Biochemist: The target is a DUF2695 domain-containing protein from Geodermatophilus: MAPTGDVAPGCEAALLPLDRSQLDALREHVEALLAAGGCDQTHRATDAWAADHGIAPDRLHQGLEEYGGFCDCEVVMNVDPALVFEPGGQTAGGPSSR

The starting design is an antibody Fv: VH: QVQLVQSGAEVKKPGSSVKVSCKASGGTFSRLRINWVRQAPGQGLEWMGGIWPLKDIANYAQKFQGRVTITADKSTSTAYMELSSLRSEDTAVYYCARLVPPGRRRGYEEPVWGQGTTVTVSS VL: QSVLTQPPSASGTPGQRVTISCSGSSSNTDIISINWYQQLPGTAPKLLIYDDNKRPSGVPDRFSGSKSGTSASLAISGLQSEDEADYYCAALLRSGANLVFGGGIKLTVL

In silico complex, binder last:
Amino acid sequence: MAPTGDVAPGCEAALLPLDRSQLDALREHVEALLAAGGCDQTHRATDAWAADHGIAPDRLHQGLEEYGGFCDCEVVMNVDPALVFEPGGQTAGGPSSR
Amino acid sequence: QVQLVQSGAEVKKPGSSVKVSCKASGGTFSRLRINWVRQAPGQGLEWMGGIWPLKDIANYAQKFQGRVTITADKSTSTAYMELSSLRSEDTAVYYCARLVPPGRRRGYEEPVWGQGTTVTVSS
Amino acid sequence: QSVLTQPPSASGTPGQRVTISCSGSSSNTDIISINWYQQLPGTAPKLLIYDDNKRPSGVPDRFSGSKSGTSASLAISGLQSEDEADYYCAALLRSGANLVFGGGIKLTVL
């Protein structure tokens, strides 16, 4: 990645260790489990999905919490893919630079 | 501008239920996170719960779990809070509100409060 | 009672700096963020500080917030008579979208 005055070399690590399609899939999975069993104020459904997809839960939690996802219901309510991947963050700096 | 307009004052007997409405305008209702906060006379603010209408996901403060039900009707852009088994200490002003969402990377959303609904519980 | 404790009252004189405190429970529920509200009599609360130390547009910079461990503070410099109000801290708790208010503190400006 080309260094510029406004971007770190190669880029900052993504706060969320997921791409957009993975985040969509996570939120859909969590939503289905919430409909069946409600929220127990943990990441229980999130962690099950992460295990199935080989994603370390500690890093996933930290990223989700930056966007307001402190439990399964908050992952659905607050972790908005448009917000995560919009300009000024991961998406605008990356895609629009092309 | 989002505006929240609540139903009118209510007088209730102990043991009954009350259902307060909160009609939203000026935004996309399904994406508003609507919270309910009450304030008894001369007392502080107390969060009761909230709802995200898009997915019909509600959460509740532990104190009110089992007595409060929060719902939303997207066709009328209206949220509801129903409190059952009323007692005299439930006398309060009940507010619906959009509050600032959690998370360091969540964008700022200007808070909006309804005008409040006075509920009086007396025999 | 509330997981957030505030003293019931505080006072100061015009021009003074006052600090209003808010203390979390020793049960150590992780607190996502602290917001501060001002409430004038007969009105809905007004947000002064969000996310520990951020000011909404239109809030004077003489209001500042900080958070350290399980404690948070709202500082008001250059105290003015119109600052006489009730002040609430509010925490967003990790256990779901639980919002908890402190008991409130009445600030009197002498």
């Amino acid at each position: 990645m080309a260094p510029t005055g406004d971007v770190a070399p190669g880029c900052e690590a993504a706060l969320l260790p997921l791409d957009r399609s993975q985040l969509d899939a996570l939120r859909e999975h969590v939503e289905a489990l919430l409909a069946a069993g409600g929220c127990d104020q943990t990441h229980r459904a999130t962690d099950a999905w992460a295990a199935d997809h080989g994603i370390a839960p500690d890093r996933l939690h930290q990223g989700l919490e930056e966007y307001g996802g402190f439990c399964d219901c908050e992952v659905v309510m607050n972790v908005d893919p448009a917000l995560v991947f919009e300009p000024g963050g991961q998406t605008a700096g990356g895609p629009s630079s092309r | 501008q989002v505006q929240l307009v609540q139903s009118g004052a209510e007088v209730k007997k102990p043991g009954s239920s009350v259902k307060v409405s909160c009609k939203a305008s000026g935004g996309t209702f399904s994406r508003l996170r609507i919270n309910w906060v009450r304030q008894a006379p001369g007392q502080g603010l107390e969060w009761m719960g909230g709802i995200w209408p898009l997915k019909d996901i509600a959460n509740y403060a532990q104190k009110f779990q089992g007595r409060v039900t929060i719902t939303a009707d997207k066709s009328t852009s209206t949220a509801y809070m129903e409190l059952s088994s009323l007692r005299s200490e439930d006398t309060a002003v009940y507010y619906c509100a959009r509050l600032v969402p959690p998370g360091r990377r969540r964008g700022y959303e200007e808070p909006v409060w309804g005008q409040g609904t006075t509920v009086t519980v007396s025999s | 009672q509330s997981v957030l404790t505030q003293p019931p009252s505080a006072s100061g004189t015009p021009g003074q700096r006052v600090t209003i405190s808010c203390s979390g429970s020793s049960s150590n529920t992780d607190i996502i963020s602290i917001n501060w509200y001002q409430q004038l009599p007969g009105t809905a609360p007004k947000l002064l500080i969000y996310d520990d130390n951020k000011r909404p547009s239109g809030v004077p910079d003489r209001f500042s917030g900080s958070k350290s461990g399980t404690s948070a503070s709202l500082a008001i410099s250059g105290l003015q008579s119109e600052d006489e109000a009730d002040y609430y801290c509010a925490a967003l708790l990790r256990s779901g979208a639980n919002l908890v208010f402190g008991g409130g503190i009445k600030l009197t400006v002498l």

How does it sit?

Structural biologist: Every structure and binding effect here is computed, not measured. Numbering is sequential along each chain; H: and L: mark the heavy and light chains, and target residues have no prefix.

In CDR-H2, H:W52 lies against V76 and M77, while H:K55 forms a salt bridge with E31. CDR-H3 runs along E66, Y67 and N78. H:P102, L:I32 and L:R94 gather around F70, and L:R94 also pairs with E65.

Biochemist: What does H:W52->Y do to the ring lying on V76 and M77?

Structural biologist: It is predicted to strengthen binding greatly and is carried forward. Tyrosine keeps both contacts, and H:R33 gains a hydrogen bond to the M77 backbone. The smaller ring may let its neighbors settle closer.

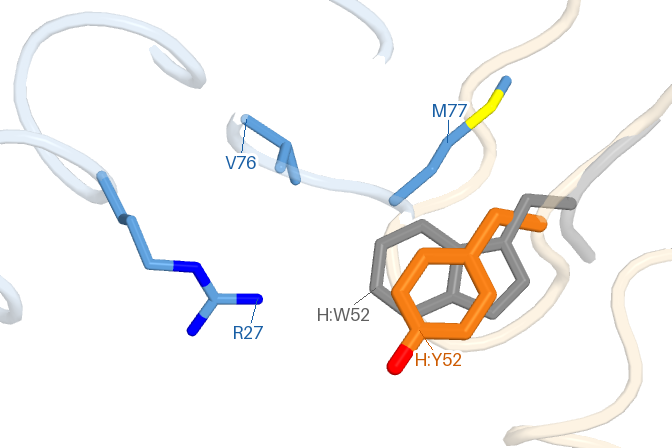
H:W52->Y beside R27, V76 and M77, with the old side chain gray, the new one orange and target residues blue. The close-ups each come from a single predicted structure, whose polar contacts are dashed; the discussion ignores those that don't recur across predictions.

Biochemist: And H:R33->W + H:Y52->G + H:R104->L?

Structural biologist: The first two positions hold M77, and H:R104 pairs with E66. Predicted binding is sharply reduced, with no reliable placement. Losing the ring or either charge could contribute.

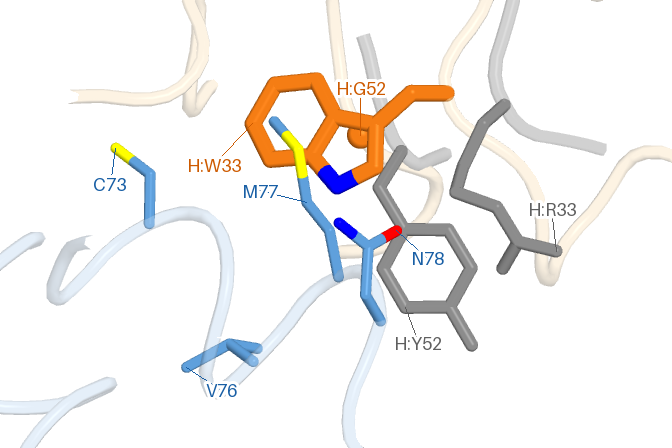
H:R33->W + H:Y52->G, overlaid on the earlier pose near V76 and M77.

Biochemist: What about L:I34->V + L:A97->P?

Structural biologist: L:I34 has no stable contact, while L:A97 rests on C71. The pair is computed to be very unfavorable. No dependable pose emerges, so contacts cannot explain why.

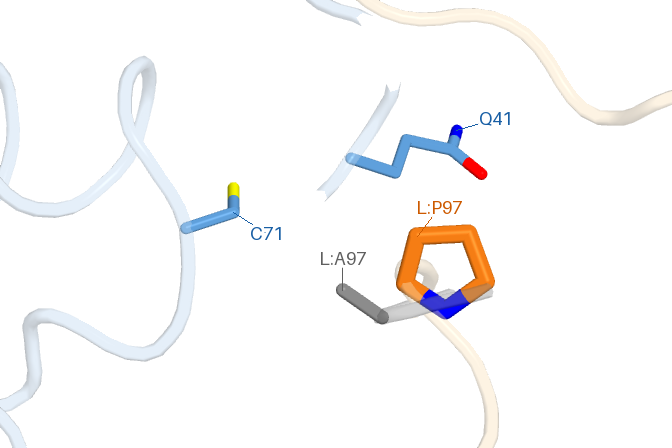
L:A97->P, overlaid on the earlier pose near Q41 and C71.

Biochemist: How does H:R31->K + H:R105->M + L:G96->L fare?

Structural biologist: H:R31 now lacks a steady partner, H:R105 lies across L15, E66 and Y67, and L:G96 grazes Q41. This design is much less likely to bind, by the model. Its placement is uncertain, and no single replacement can be blamed.

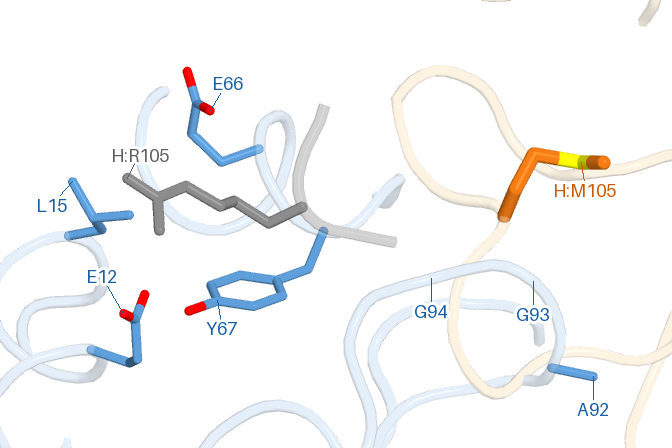
H:R105->M, overlaid on the earlier pose near L15, E66 and Y67.

Biochemist: And H:R33->W + H:R105->K + H:E109->L?

Structural biologist: H:R33 holds M77, H:R105 meets L15, E66 and Y67, and H:E109 has no consistent contact. Predicted binding is greatly reduced, again without a clear pose. Tryptophan might crowd M77, but it is never tested alone.

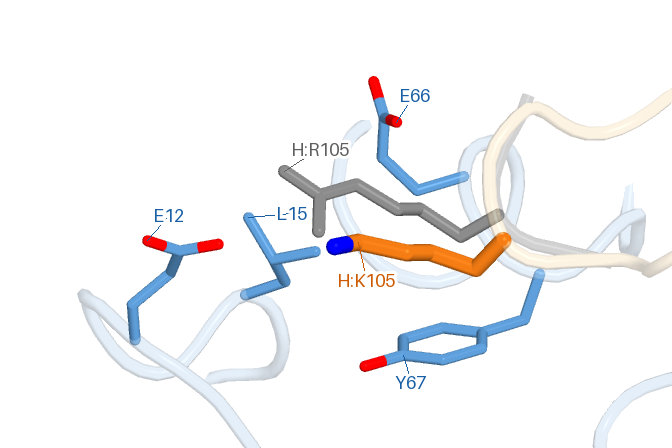
H:R105->K beside E12, L15, E66 and Y67.

Biochemist: H:G107 only brushes T91. What happens with H:G107->P?

Structural biologist: Predicted binding is essentially unchanged, so glycine stays. Proline reaches L83 and H:P102 meets G68, but the shifted pose separates H:R33 from M77 and L:A97 from C71. Gains and losses plausibly cancel.

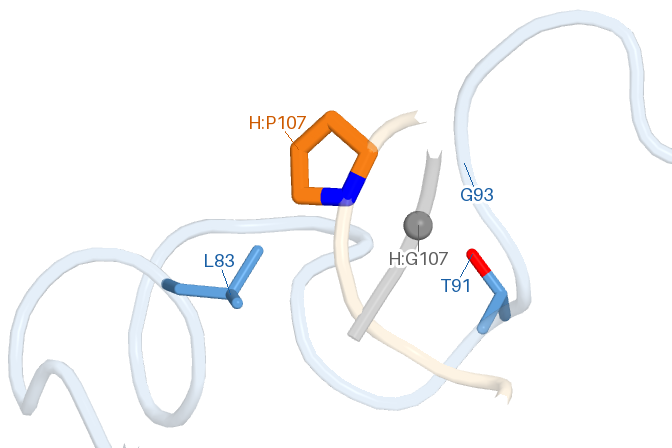
H:G107->P beside L83, T91 and G93.

Biochemist: What about H:R33->V + H:K55->L + L:A97->P?

Structural biologist: Beforehand, H:R33 bonds to M77, H:K55 touches V76 and pairs with E31, and L:A97 meets C71. The combination is computed to be favorable and becomes the best design so far.

The pose shifts, and H:L55 spreads over E31, L34, C73, V76 and M77. H:Y52 gains C73 and H:L54 gains M77, whereas H:V33 hardly reaches M77 and L:P97 has no steady partner. Covering this largely hydrophobic patch may outweigh the lost salt bridge, though the three replacements share the credit.

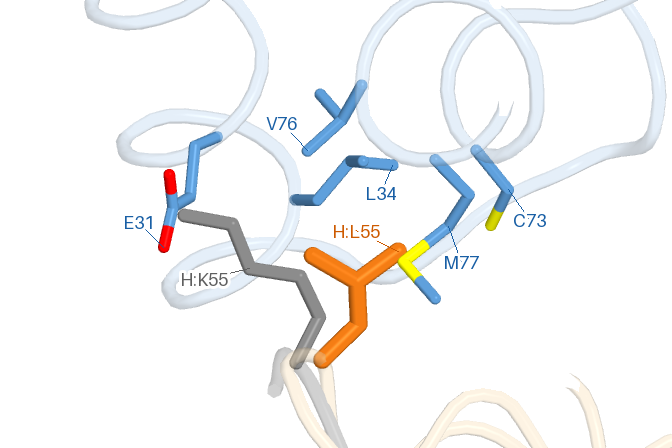
H:K55->L near L34, C73 and M77, with the old binder overlaid on the new pose.

Biochemist: From there, what does H:R104->V + H:R105->Y + L:N98->H do?

Structural biologist: Both arginines make backbone hydrogen bonds with E66, and L:N98 skims Q41. The set is predicted to weaken binding severely. The antibody sits differently, with both new heavy-chain residues just reaching L83 and L:H98 on F70. CDR-H3 has probably lost its anchorage at E66.

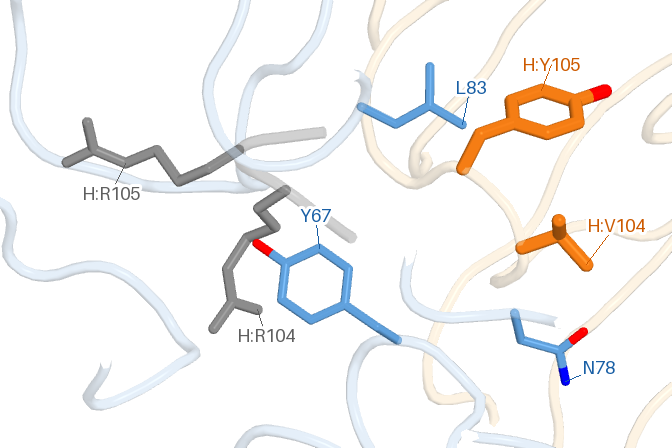
H:R104->V + H:R105->Y near Y67, N78 and L83, with the old binder overlaid on the new pose.

Biochemist: H:G103 lightly touches E65 through G68, and F70. What about H:G103->H?

Structural biologist: That is computed to be highly unfavorable. Histidine makes only glancing contacts with E66, Y67 and G68, and H:R106 loses Y67. The loop may need glycine's small size or backbone freedom.

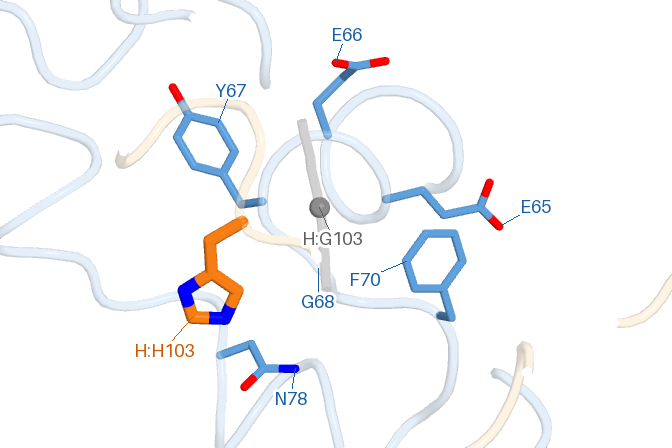
H:G103->H beside E66, Y67, G68 and F70.

Biochemist: And L:R94->S, where arginine pairs with E65 and leans on F70?

Structural biologist: Predicted binding is much reduced. Serine only grazes F70, C71 and E74, and H:R106 leaves Y67, although L:S95 gains Q41. Arginine likely supplies both a complementary charge and a long stem to cover the ring.

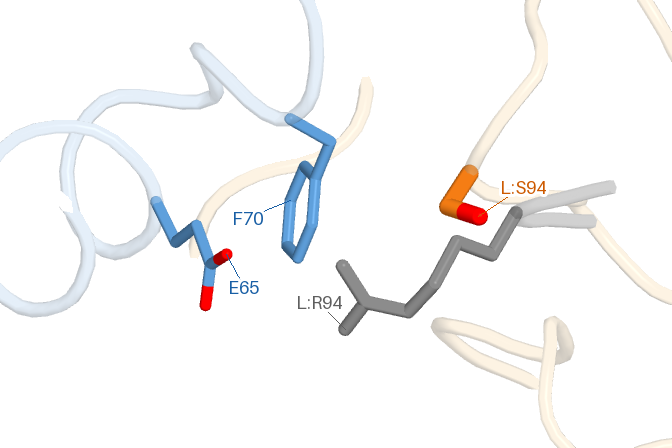
L:R94->S beside E65 and F70.

Biochemist: H:L32 has no lasting target contact. What does H:L32->W do?

Structural biologist: It leaves predicted binding about the same and is not kept. Tryptophan scarcely reaches M77, so its extra bulk apparently buries little of the target.

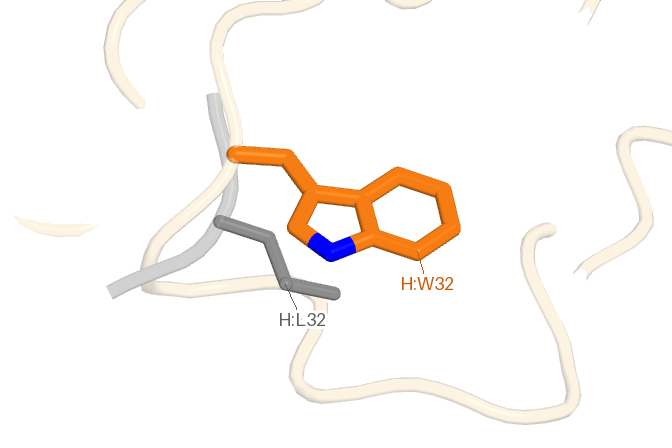
H:L32->W, with no target residue close enough to be drawn.

Biochemist: How about H:Y52->N + H:L54->F?

Structural biologist: Both old residues touch M77, and tyrosine also meets C73. By the model, this design is far less likely to bind. Phenylalanine reaches E31, V76 and M77, but asparagine keeps only M77, H:L55 loses M77, and H:I57 loses L34. The loop's overall fit seems to suffer, through either replacement or both.

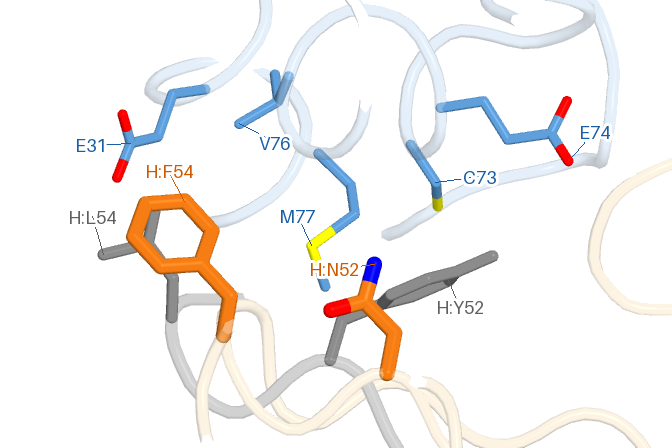
H:Y52->N + H:L54->F beside E31, C73, V76 and M77.

Biochemist: And H:L55->N, at the leucine spanning the patch around L34, C73 and M77?

Structural biologist: It is predicted to weaken binding markedly. Asparagine merely skims E31 and V76, and as the pose shifts, H:Y52 loses C73 and H:L54 loses M77. Since the two side chains are broadly similar in shape, polarity is the likely problem.

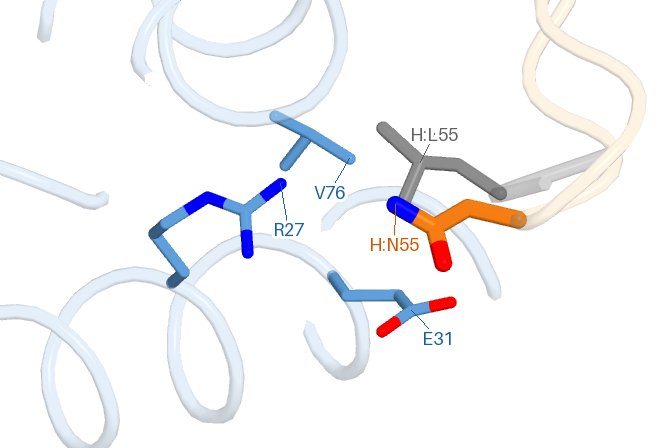
H:L55->N near R27, E31 and V76, with the old binder overlaid on the new pose.

Biochemist: H:L55->V + H:R105->A changes that same leucine and the arginine on L15, E66 and Y67. What follows?

Structural biologist: Predicted binding is roughly unchanged, and the best design so far stands. Valine holds L34 and V76, while H:Y52 gains E74. Alanine loses L15 but retains E66, Y67 and the backbone hydrogen bond. This suggests that a smaller nonpolar residue suffices at H:55, and that backbone matters more than charge at H:105.

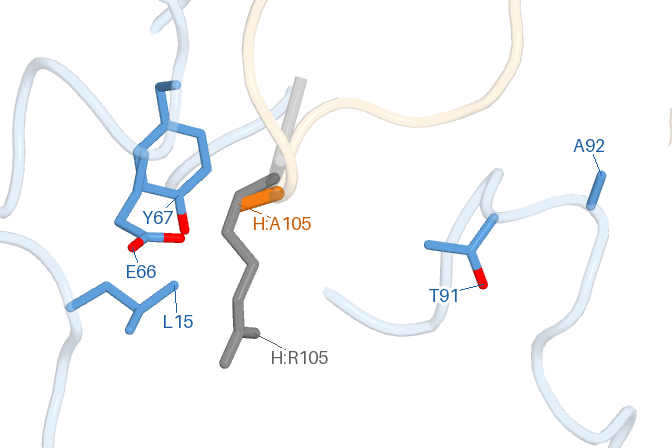
H:R105->A beside L15, E66 and Y67.

Biochemist: What about H:G107->P + L:G96->R?

Structural biologist: H:G107 has no steady partner here, and L:G96 just brushes Q41. Predicted binding is improved, and both replacements are kept. Proline rests on L83 and arginine on Q41. Proline alone makes little difference in the earlier design, so the gain may come from arginine, the pairing or the changed surroundings.

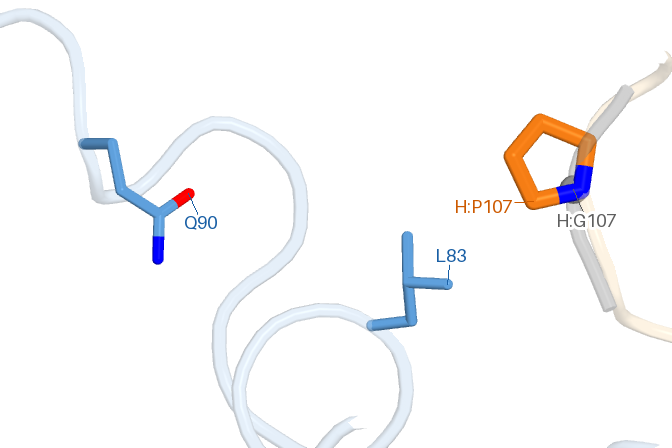
H:G107->P beside L83 and Q90.

Biochemist: And H:Y52->R + H:P101->T?

Structural biologist: H:Y52 sits on C73 and M77, while H:P101 grazes N78. The pair is computed to be unfavorable. Those contacts persist and arginine adds a salt bridge to E74, but H:R31 loses its hydrogen bond to V76, H:I57 loses G38, and L:R94 loses F70. Either the new charge or a looser CDR-H3 might disturb the wider fit.

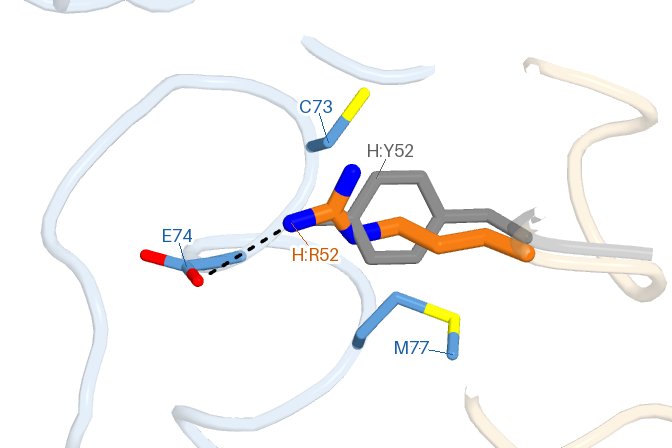
H:Y52->R beside C73, E74 and M77.

Biochemist: Which design comes out best overall?

Structural biologist: The one carrying H:R33->V + H:W52->Y + H:K55->L + H:G107->P + L:G96->R + L:A97->P. Its predicted binding is greatly improved over the start, and its interface is modelled with confidence.

Its sequence is: VH: QVQLVQSGAEVKKPGSSVKVSCKASGGTFSRLVINWVRQAPGQGLEWMGGIYPLLDIANYAQKFQGRVTITADKSTSTAYMELSSLRSEDTAVYYCARLVPPGRRRPYEEPVWGQGTTVTVSS VL: QSVLTQPPSASGTPGQRVTISCSGSSSNTDIISINWYQQLPGTAPKLLIYDDNKRPSGVPDRFSGSKSGTSASLAISGLQSEDEADYYCAALLRSRPNLVFGGGIKLTVL

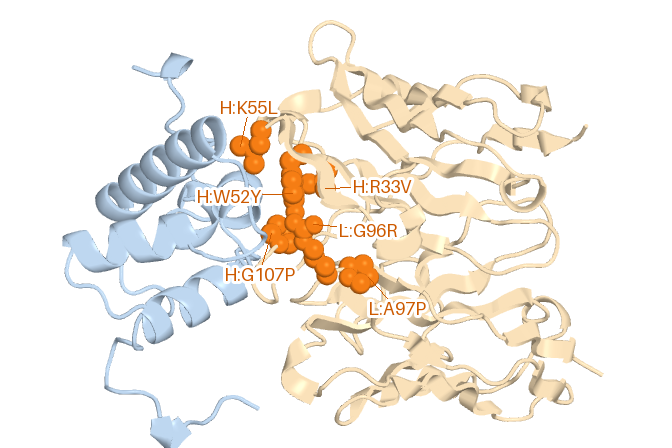
The whole final complex, with the target pale blue, the binder pale orange and side chains that differ from the start as orange spheres.

Biochemist: So what does this target want from a binder?

Structural biologist: The predictions favor hydrophobic cover over L34, C73, V76 and M77, with tyrosine at H:52 and leucine, or perhaps valine, at H:55. They favor arginine at L:94 for E65 and F70, glycine at H:103, and a CDR-H3 backbone that hydrogen-bonds to E66. Proline at H:107 together with arginine at L:96 adds contact with L83 and Q41.

They argue against a small polar residue at H:55 or L:94, bulk at H:103, and combinations that remove the H:52 ring. An extra salt bridge appears to be poor compensation when the surrounding packing comes loose.